The nanobody covered a stretch of exposed β-strand on a bacterial BrnT family toxin, together with neighbouring loops and short helices. This surface offered backbone groups for hydrogen bonding, hydrophobic side chains for packing and a scattering of charges.

Target sequence: MFEWDENKASLNLKKHGISFEKTQSCFSDPGIVMGHDLSHSGNEDRYIGIAKSEAGRILTFIFTIRRARNGKETFRIISSRQASSKERKAYPR

Starting nanobody (VHH): EVQLVESGGGLVQPGGSLRLSCTTSTSDFKDDSLGWYRQAPGKQRELVASIIEGPITKYADSMKGRFTISRDNARNTVFLEMNNLTTEDTAVYYCNAFPDEDDDDYDFYWGQGTQVTVSS

This is the structural model for those sequences.
Amino acid sequence: MFEWDENKASLNLKKHGISFEKTQSCFSDPGIVMGHDLSHSGNEDRYIGIAKSEAGRILTFIFTIRRARNGKETFRIISSRQASSKERKAYPR
Amino acid sequence: EVQLVESGGGLVQPGGSLRLSCTTSTSDFKDDSLGWYRQAPGKQRELVASIIEGPITKYADSMKGRFTISRDNARNTVFLEMNNLTTEDTAVYYCNAFPDEDDDDYDFYWGQGTQVTVSS
């Protein structure tokens, strides 16, 4: 269901203090907001999520979606940080 | 600025059906990510269904098989078909949009909501 590049995960933790494991928990948040970030997509479509992690912090994270031969979808986490004050307003209360 | 107007709510008996509509003002509707959320009294607003990209949809587990999200790009409208309703589905239903803009702002726009009441 979830994957990531371990080197990117380590850099993200160093830079933002947020693990991709914690970011994975955001996908279980019933208040999650997701969107297609087409303007920032390059060779692969990028998506944005804003959601609360299991630790209670609202995160903004970027991911891609891969589809296996059997049609199963995998979310690939690219980056994650605490949501800005503006982004927190987008999160439903 | 994106404006979203929900309609189609009302009072329905358990087991009944409703179709919610949300009309958007965005000029690039076909590229927008769109969703339906609901908020029952005293509860957090929660995802019901969203269209993230064309064929990619996400439903809350409790609505799986009962609710269907769809879009009509010609009319700038997203729909939520709700079937086999129960009293637990009583809530204000909100649509939202994430329009594709060329800046780094991650803005999601919300409608004012439409009330759905399931009561015998």

The structures and binding effects described here were all computed, and none was measured at the bench. Numbering is sequential along each chain, with no antibody scheme applied. Every substitution was made in the nanobody, and each variant was compared with the parent sequence, meaning the best design up to that point.

### Variant 1: D100G/Y106L

In CDR3, Asp100 touched the target's Leu38 and hydrogen-bonded to Ser39. Tyr106 hydrogen-bonded to the target's Asp37 and lay against Ile48, Thr60, Ile62 and Glu87. The variant underperformed in silico. It could not be placed reliably, perhaps because both substitutions removed hydrogen-bonding side chains.

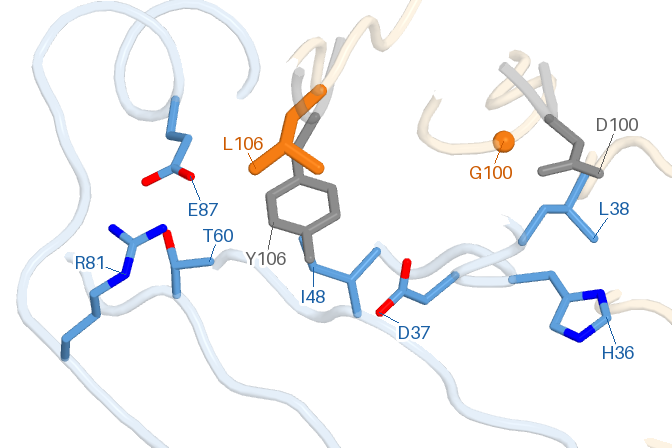
D100G/Y106L near the target's Asp37, Leu38 and Ile48, with old side chains gray, new ones orange and target residues blue. Each close-up shows one of several predicted models, with close polar atoms joined by dashes; the description keeps to bonds found in a majority of the models.

### Variant 2: I52L/I56T

In CDR2, Ile52 rested on the target's Met34, Gly35 and Tyr47, and Ile56 on Ile65. Predicted affinity rose, and this became the parent sequence. Leu52 kept the same partners, while Thr56 only grazed the target. The binder's Lys58 gained a salt bridge to target Glu73, although its Arg45 and Glu101 lost backbone hydrogen bonds. CDR2 may have settled more favorably, but neither substitution can be credited alone.

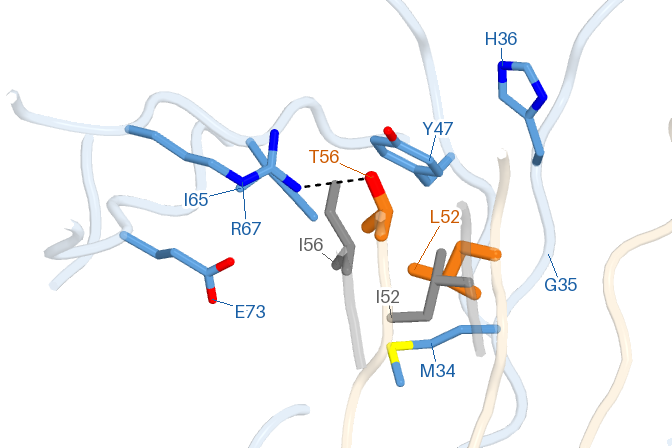
I52L/I56T beside the target's Met34, Tyr47, Ile65 and Glu73.

### Variant 3: S33R/L52I

Ser33, in CDR1, sat against the target's Gly35 and hydrogen-bonded to the backbone of His36, while Leu52 covered Met34, Gly35 and Tyr47. The pair was predicted to weaken binding sharply. No dependable complex emerged. Since isoleucine had been accommodated at 52 originally, the likelier cause was a long arginine crowding the target's strand.

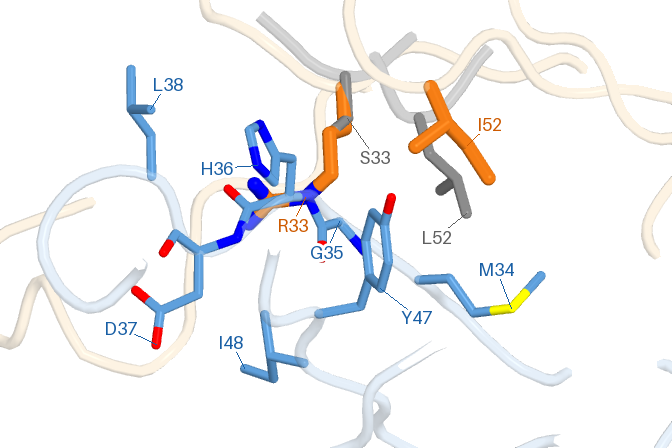
S33R/L52I laid onto the parent's pose, near the target's Gly35, His36 and Tyr47.

### Variant 4: S33T/L52F

The same positions changed again: Ser33 by the target's His36 backbone, and Leu52 on Met34 and Tyr47. Predicted affinity fell steeply. The binding geometry was uncertain. Threonine retains a hydroxyl but adds a methyl, and phenylalanine is larger than leucine, so either could have overfilled a close fit.

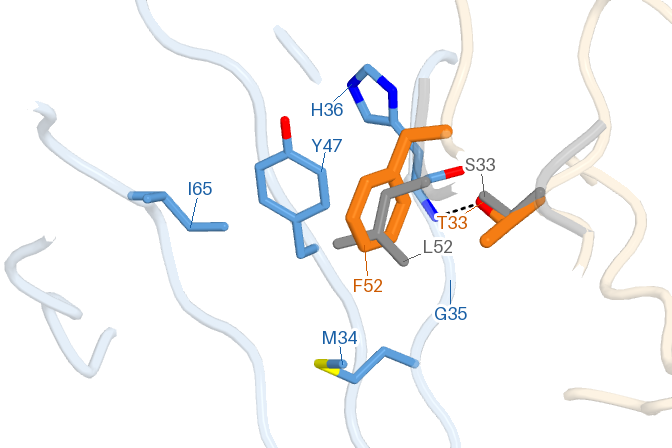
S33T/L52F with the target's Met34, Gly35, His36 and Tyr47.

### Variant 5: S50L/K58R

In CDR2, Ser50 brushed the target's Met34, and Lys58 lay on that methionine while pairing with Glu73. This combination was predicted to be strongly deleterious. The model found no convincing placement. Arginine preserves the charge, so leucine's bulk or arginine's broader tip may have been the problem.

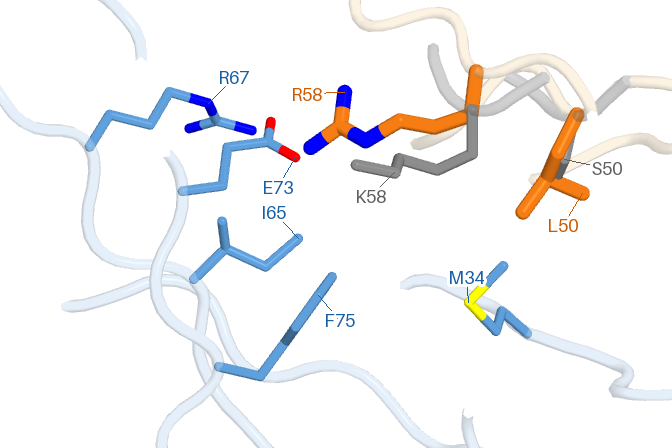
S50L/K58R laid onto the parent's pose, near the target's Met34 and Glu73.

### Variant 6: Y106E/F108Y

Tyr106 bridged the target's Asp37 and Ile48, while Phe108, also in CDR3, nestled among Val33, Met34, Gly35, Ile50 and Ala90. The variant underperformed badly in silico. Its position was unresolved. Glutamate would bring negative charge near the target's Asp37 and Glu87, and tyrosine would put a hydroxyl in a hydrophobic patch, both plausible penalties.

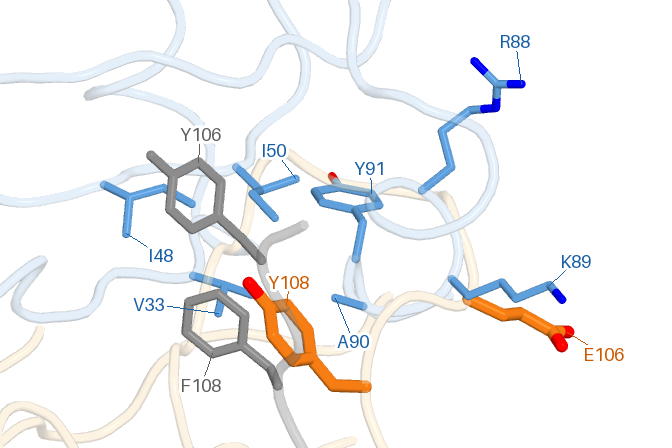
Y106E/F108Y laid onto the parent's pose, among the target's Val33, Ile48, Ile50 and Ala90.

### Variant 7: D31I/D100L

Asp31 in CDR1 touched the target's Leu38. Asp100 hydrogen-bonded to Leu38 and Ser39, though it sat near the like-charged Asp37. Predicted affinity dropped a long way. With no trustworthy structure, one can only suspect that hydrophobic side chains suited this partly polar edge poorly.

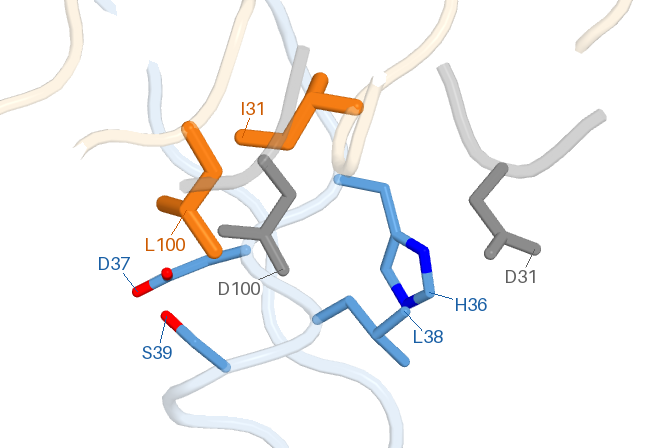
D31I/D100L laid onto the parent's pose, beside the target's Asp37, Leu38 and Ser39.

### Variant 8: E53T/F98L

Glu53 in CDR2 touched the target's His36 and hydrogen-bonded to Tyr47, close to the negative Asp45. Phe98 in CDR3 covered the target's Gly35, His36 and Ile48. The variant outperformed the parent sequence in silico and replaced it.

Thr53 still met His36 and Tyr47, while Leu98 retained only Gly35. The binder's Tyr106 gained a backbone hydrogen bond to target Glu87. Meanwhile its Asp105 and Asp107 lost salt bridges to target Lys86, and its Tyr37 lost a hydrogen bond to Ile32. Relief of repulsion near Asp45 may have outweighed these losses, though F98L could also have contributed.

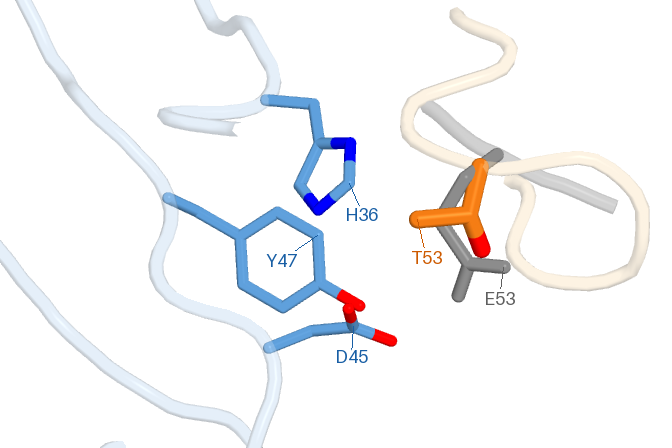
E53T beside the target's His36, Asp45 and Tyr47.

### Variant 9: L52V/D105R

Leu52 lay across the target's Met34, Gly35 and Tyr47. Asp105 in CDR3 hydrogen-bonded to the target's Ser84 and touched Lys86 and the like-charged Glu87. Together, the substitutions were predicted to weaken binding greatly. No reliable arrangement was found. Valine may have been too short for its patch, and arginine may have repelled Lys86.

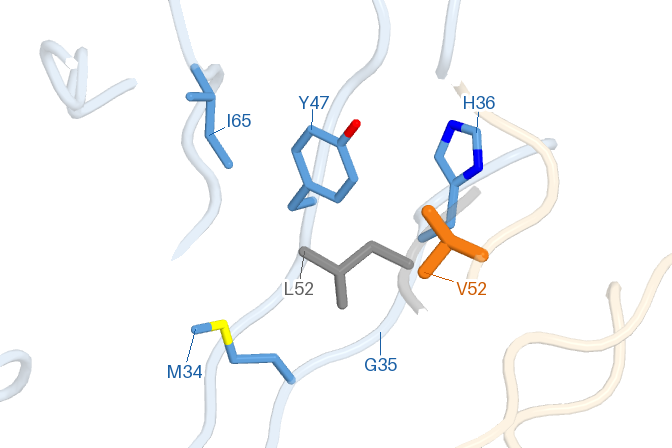
L52V next to the target's Met34, Gly35 and Tyr47.

### Variant 10: S33D/Y106G

Ser33 bonded to the target's His36 backbone, and Tyr106 reached Asp37, Ile48, Thr60, Ile62 and Glu87. The predicted effect was severely deleterious. The complex was poorly defined. Glycine would leave the tyrosine's site empty, while aspartate cannot normally donate a hydrogen bond as serine can.

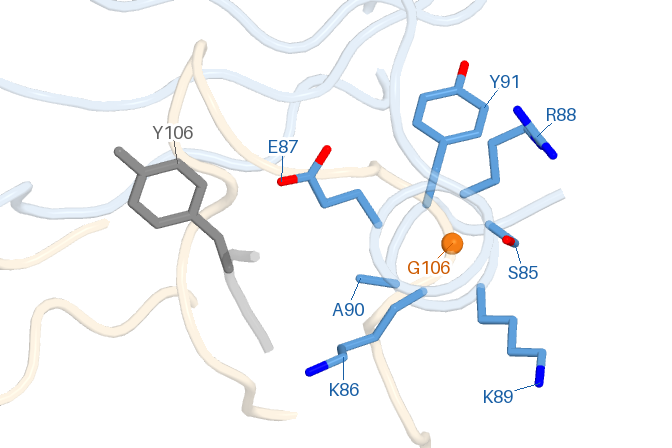
Y106G laid onto the parent's pose, near the target's Lys86, Glu87 and Ala90.

### Variant 11: S33Q/F108L

Ser33 adjoined the target's Gly35 and His36, and Phe108 filled the patch around Val33, Ile48, Ile50 and Ala90. Computed affinity fell heavily. No credible binding mode remained. Glutamine was perhaps too long, and leucine, although hydrophobic, may have covered less than the ring did.

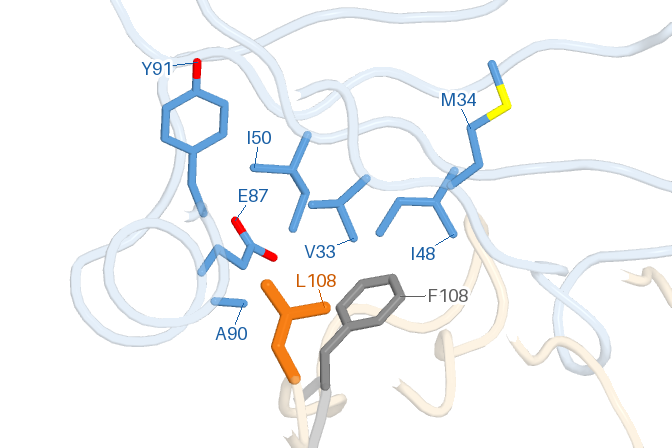
F108L laid onto the parent's pose, among the target's Val33, Ile48, Ile50 and Ala90.

### Variant 12: D100W/D105R

In this parent, Asp100 touched only the target's Leu38, while Asp105 met Ser84, Lys86 and Glu87. The variant underperformed in silico. Trp100 stayed on Leu38, but Arg105 found no lasting partner. The binder's Tyr106 lost its packing on target Thr60 and Ile62 and its backbone bond to Glu87. New hydrogen bonds from the binder's Tyr37 and Asp104 apparently did not make up for this disturbance of CDR3.

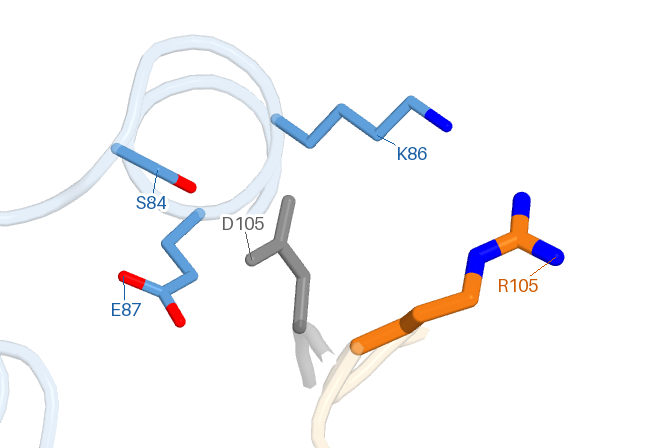
D105R beside the target's Ser84, Lys86 and Glu87.

### Variant 13: T56M/Y106K

Thr56 skimmed the target's Tyr47 and Ile65, whereas Tyr106 was well packed between Asp37, Ile48 and Glu87. Predicted affinity plunged. The model could not settle on a placement. Lysine might complement the nearby acids, but it probably could not replace the ring's packing, and methionine's share was unclear.

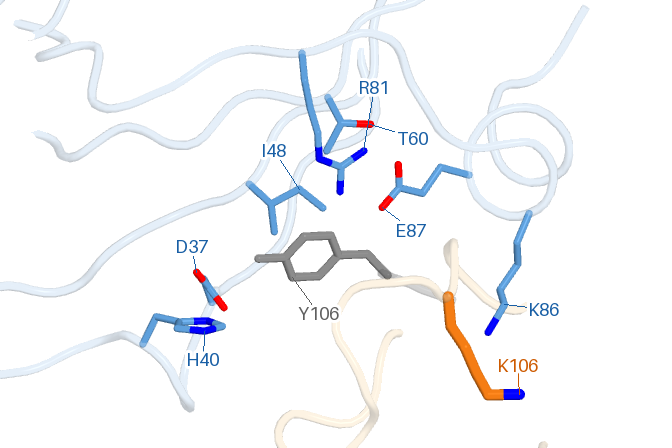
Y106K laid onto the parent's pose, near the target's Asp37, Ile48 and Glu87.

### Variant 14: L98D/Y106A

Leu98 rested on the target's Gly35, and Tyr106 spanned the site from Asp37 to Glu87. The result was a large predicted weakening of binding. No secure fit was obtained. Burying a charge against the strand and cutting the tyrosine back to a methyl were both likely costs.

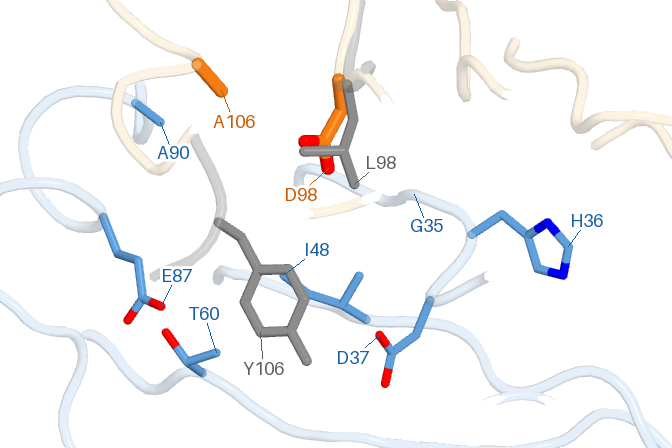
L98D/Y106A laid onto the parent's pose, near the target's Gly35, Asp37 and Ile48.

### Variant 15: S33M/D100G

Ser33 held its bond to the target's His36 backbone, and Asp100 leaned on Leu38. This variant underperformed by a wide margin in silico. Its orientation was doubtful. Methionine adds bulk and lacks serine's hydroxyl, while glycine may have loosened CDR3.

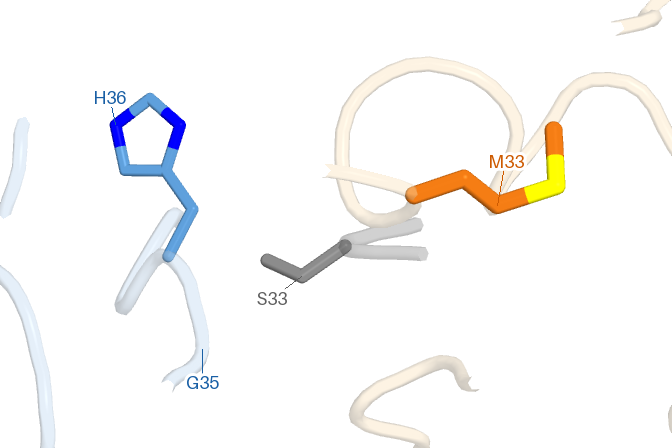
S33M against the target's Gly35 and His36.

### Variant 16: D100S/D107E

In CDR3, Asp100 touched the target's Leu38 and Asp107 touched Lys86. The substitutions were predicted to be roughly neutral, and the parent sequence was kept. Ser100 and Glu107 made only glancing contact with the same partners, suggesting that these positions tolerated modest polar changes.

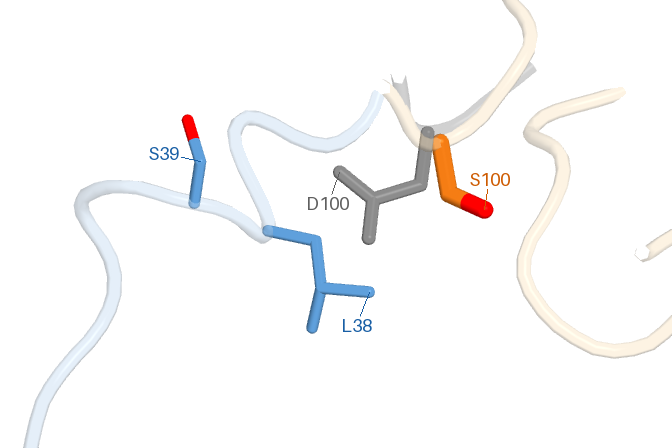
D100S near the target's Leu38 and Ser39.

### Variant 17: D28L/D32N

Neither Asp28 nor Asp32, both in CDR1, had a persistent contact with the target. Their replacement was predicted to strengthen binding, and both substitutions were carried forward. Leu28 remained uninvolved, and Asn32 just reached the target's Leu38. The binder's Asp31 gained a backbone hydrogen bond to target His36, Ser33 packed against that histidine, and Thr53 against Asp45. The effect was probably indirect, through loop shape or reduced negative charge.

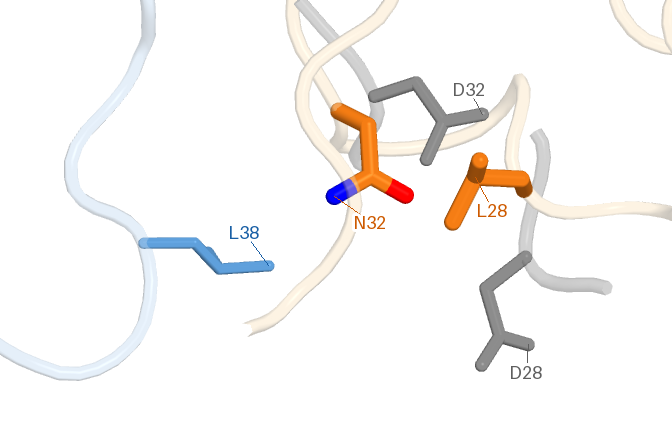
D28L/D32N with the target's Leu38.

### What this target wants from a binder

The best design overall was variant 17, carrying D28L/D32N/I52L/E53T/I56T/F98L. It far outperformed the starting nanobody in silico, although its modelled interface was only moderately confident.

Final sequence: EVQLVESGGGLVQPGGSLRLSCTTSTSLFKDNSLGWYRQAPGKQRELVASILTGPTTKYADSMKGRFTISRDNARNTVFLEMNNLTTEDTAVYYCNALPDEDDDDYDFYWGQGTQVTVSS

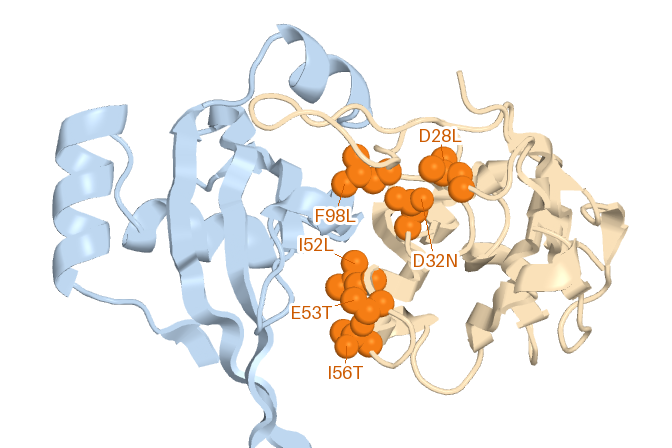
The final complex, with the target pale blue, the binder pale orange and side chains that differ from the start as orange spheres.

The predictions favored two aromatic anchors in CDR3. Tyr106 combined packing on the target's Ile48, Thr60 and Ile62 with a hydrogen bond to Asp37, and Phe108 covered the hydrophobic patch at Val33, Met34, Ile50 and Ala90. Along the target's strand, they favored a small hydroxyl side chain at binder position 33, and leucines at 52 and 98. Neutral Thr53 suited the neighbourhood of target Asp45, and Lys58 paired with target Glu73. Framework residues 37, 44–47 and 110 extended the interface but were never varied.

The predictions argued against replacing Ser33, Tyr106 or Phe108, since every variant that did so had lower computed affinity. They also disfavored valine or phenylalanine at 52, a charge at 98, arginine at 105 beside the target's Lys86, and glycine or large hydrophobic residues at 100. Because substitutions always came in pairs, these preferences are inferences. The predicted gains came from keeping the anchors, adjusting the packing around them and removing acidic side chains from CDR1 and CDR2.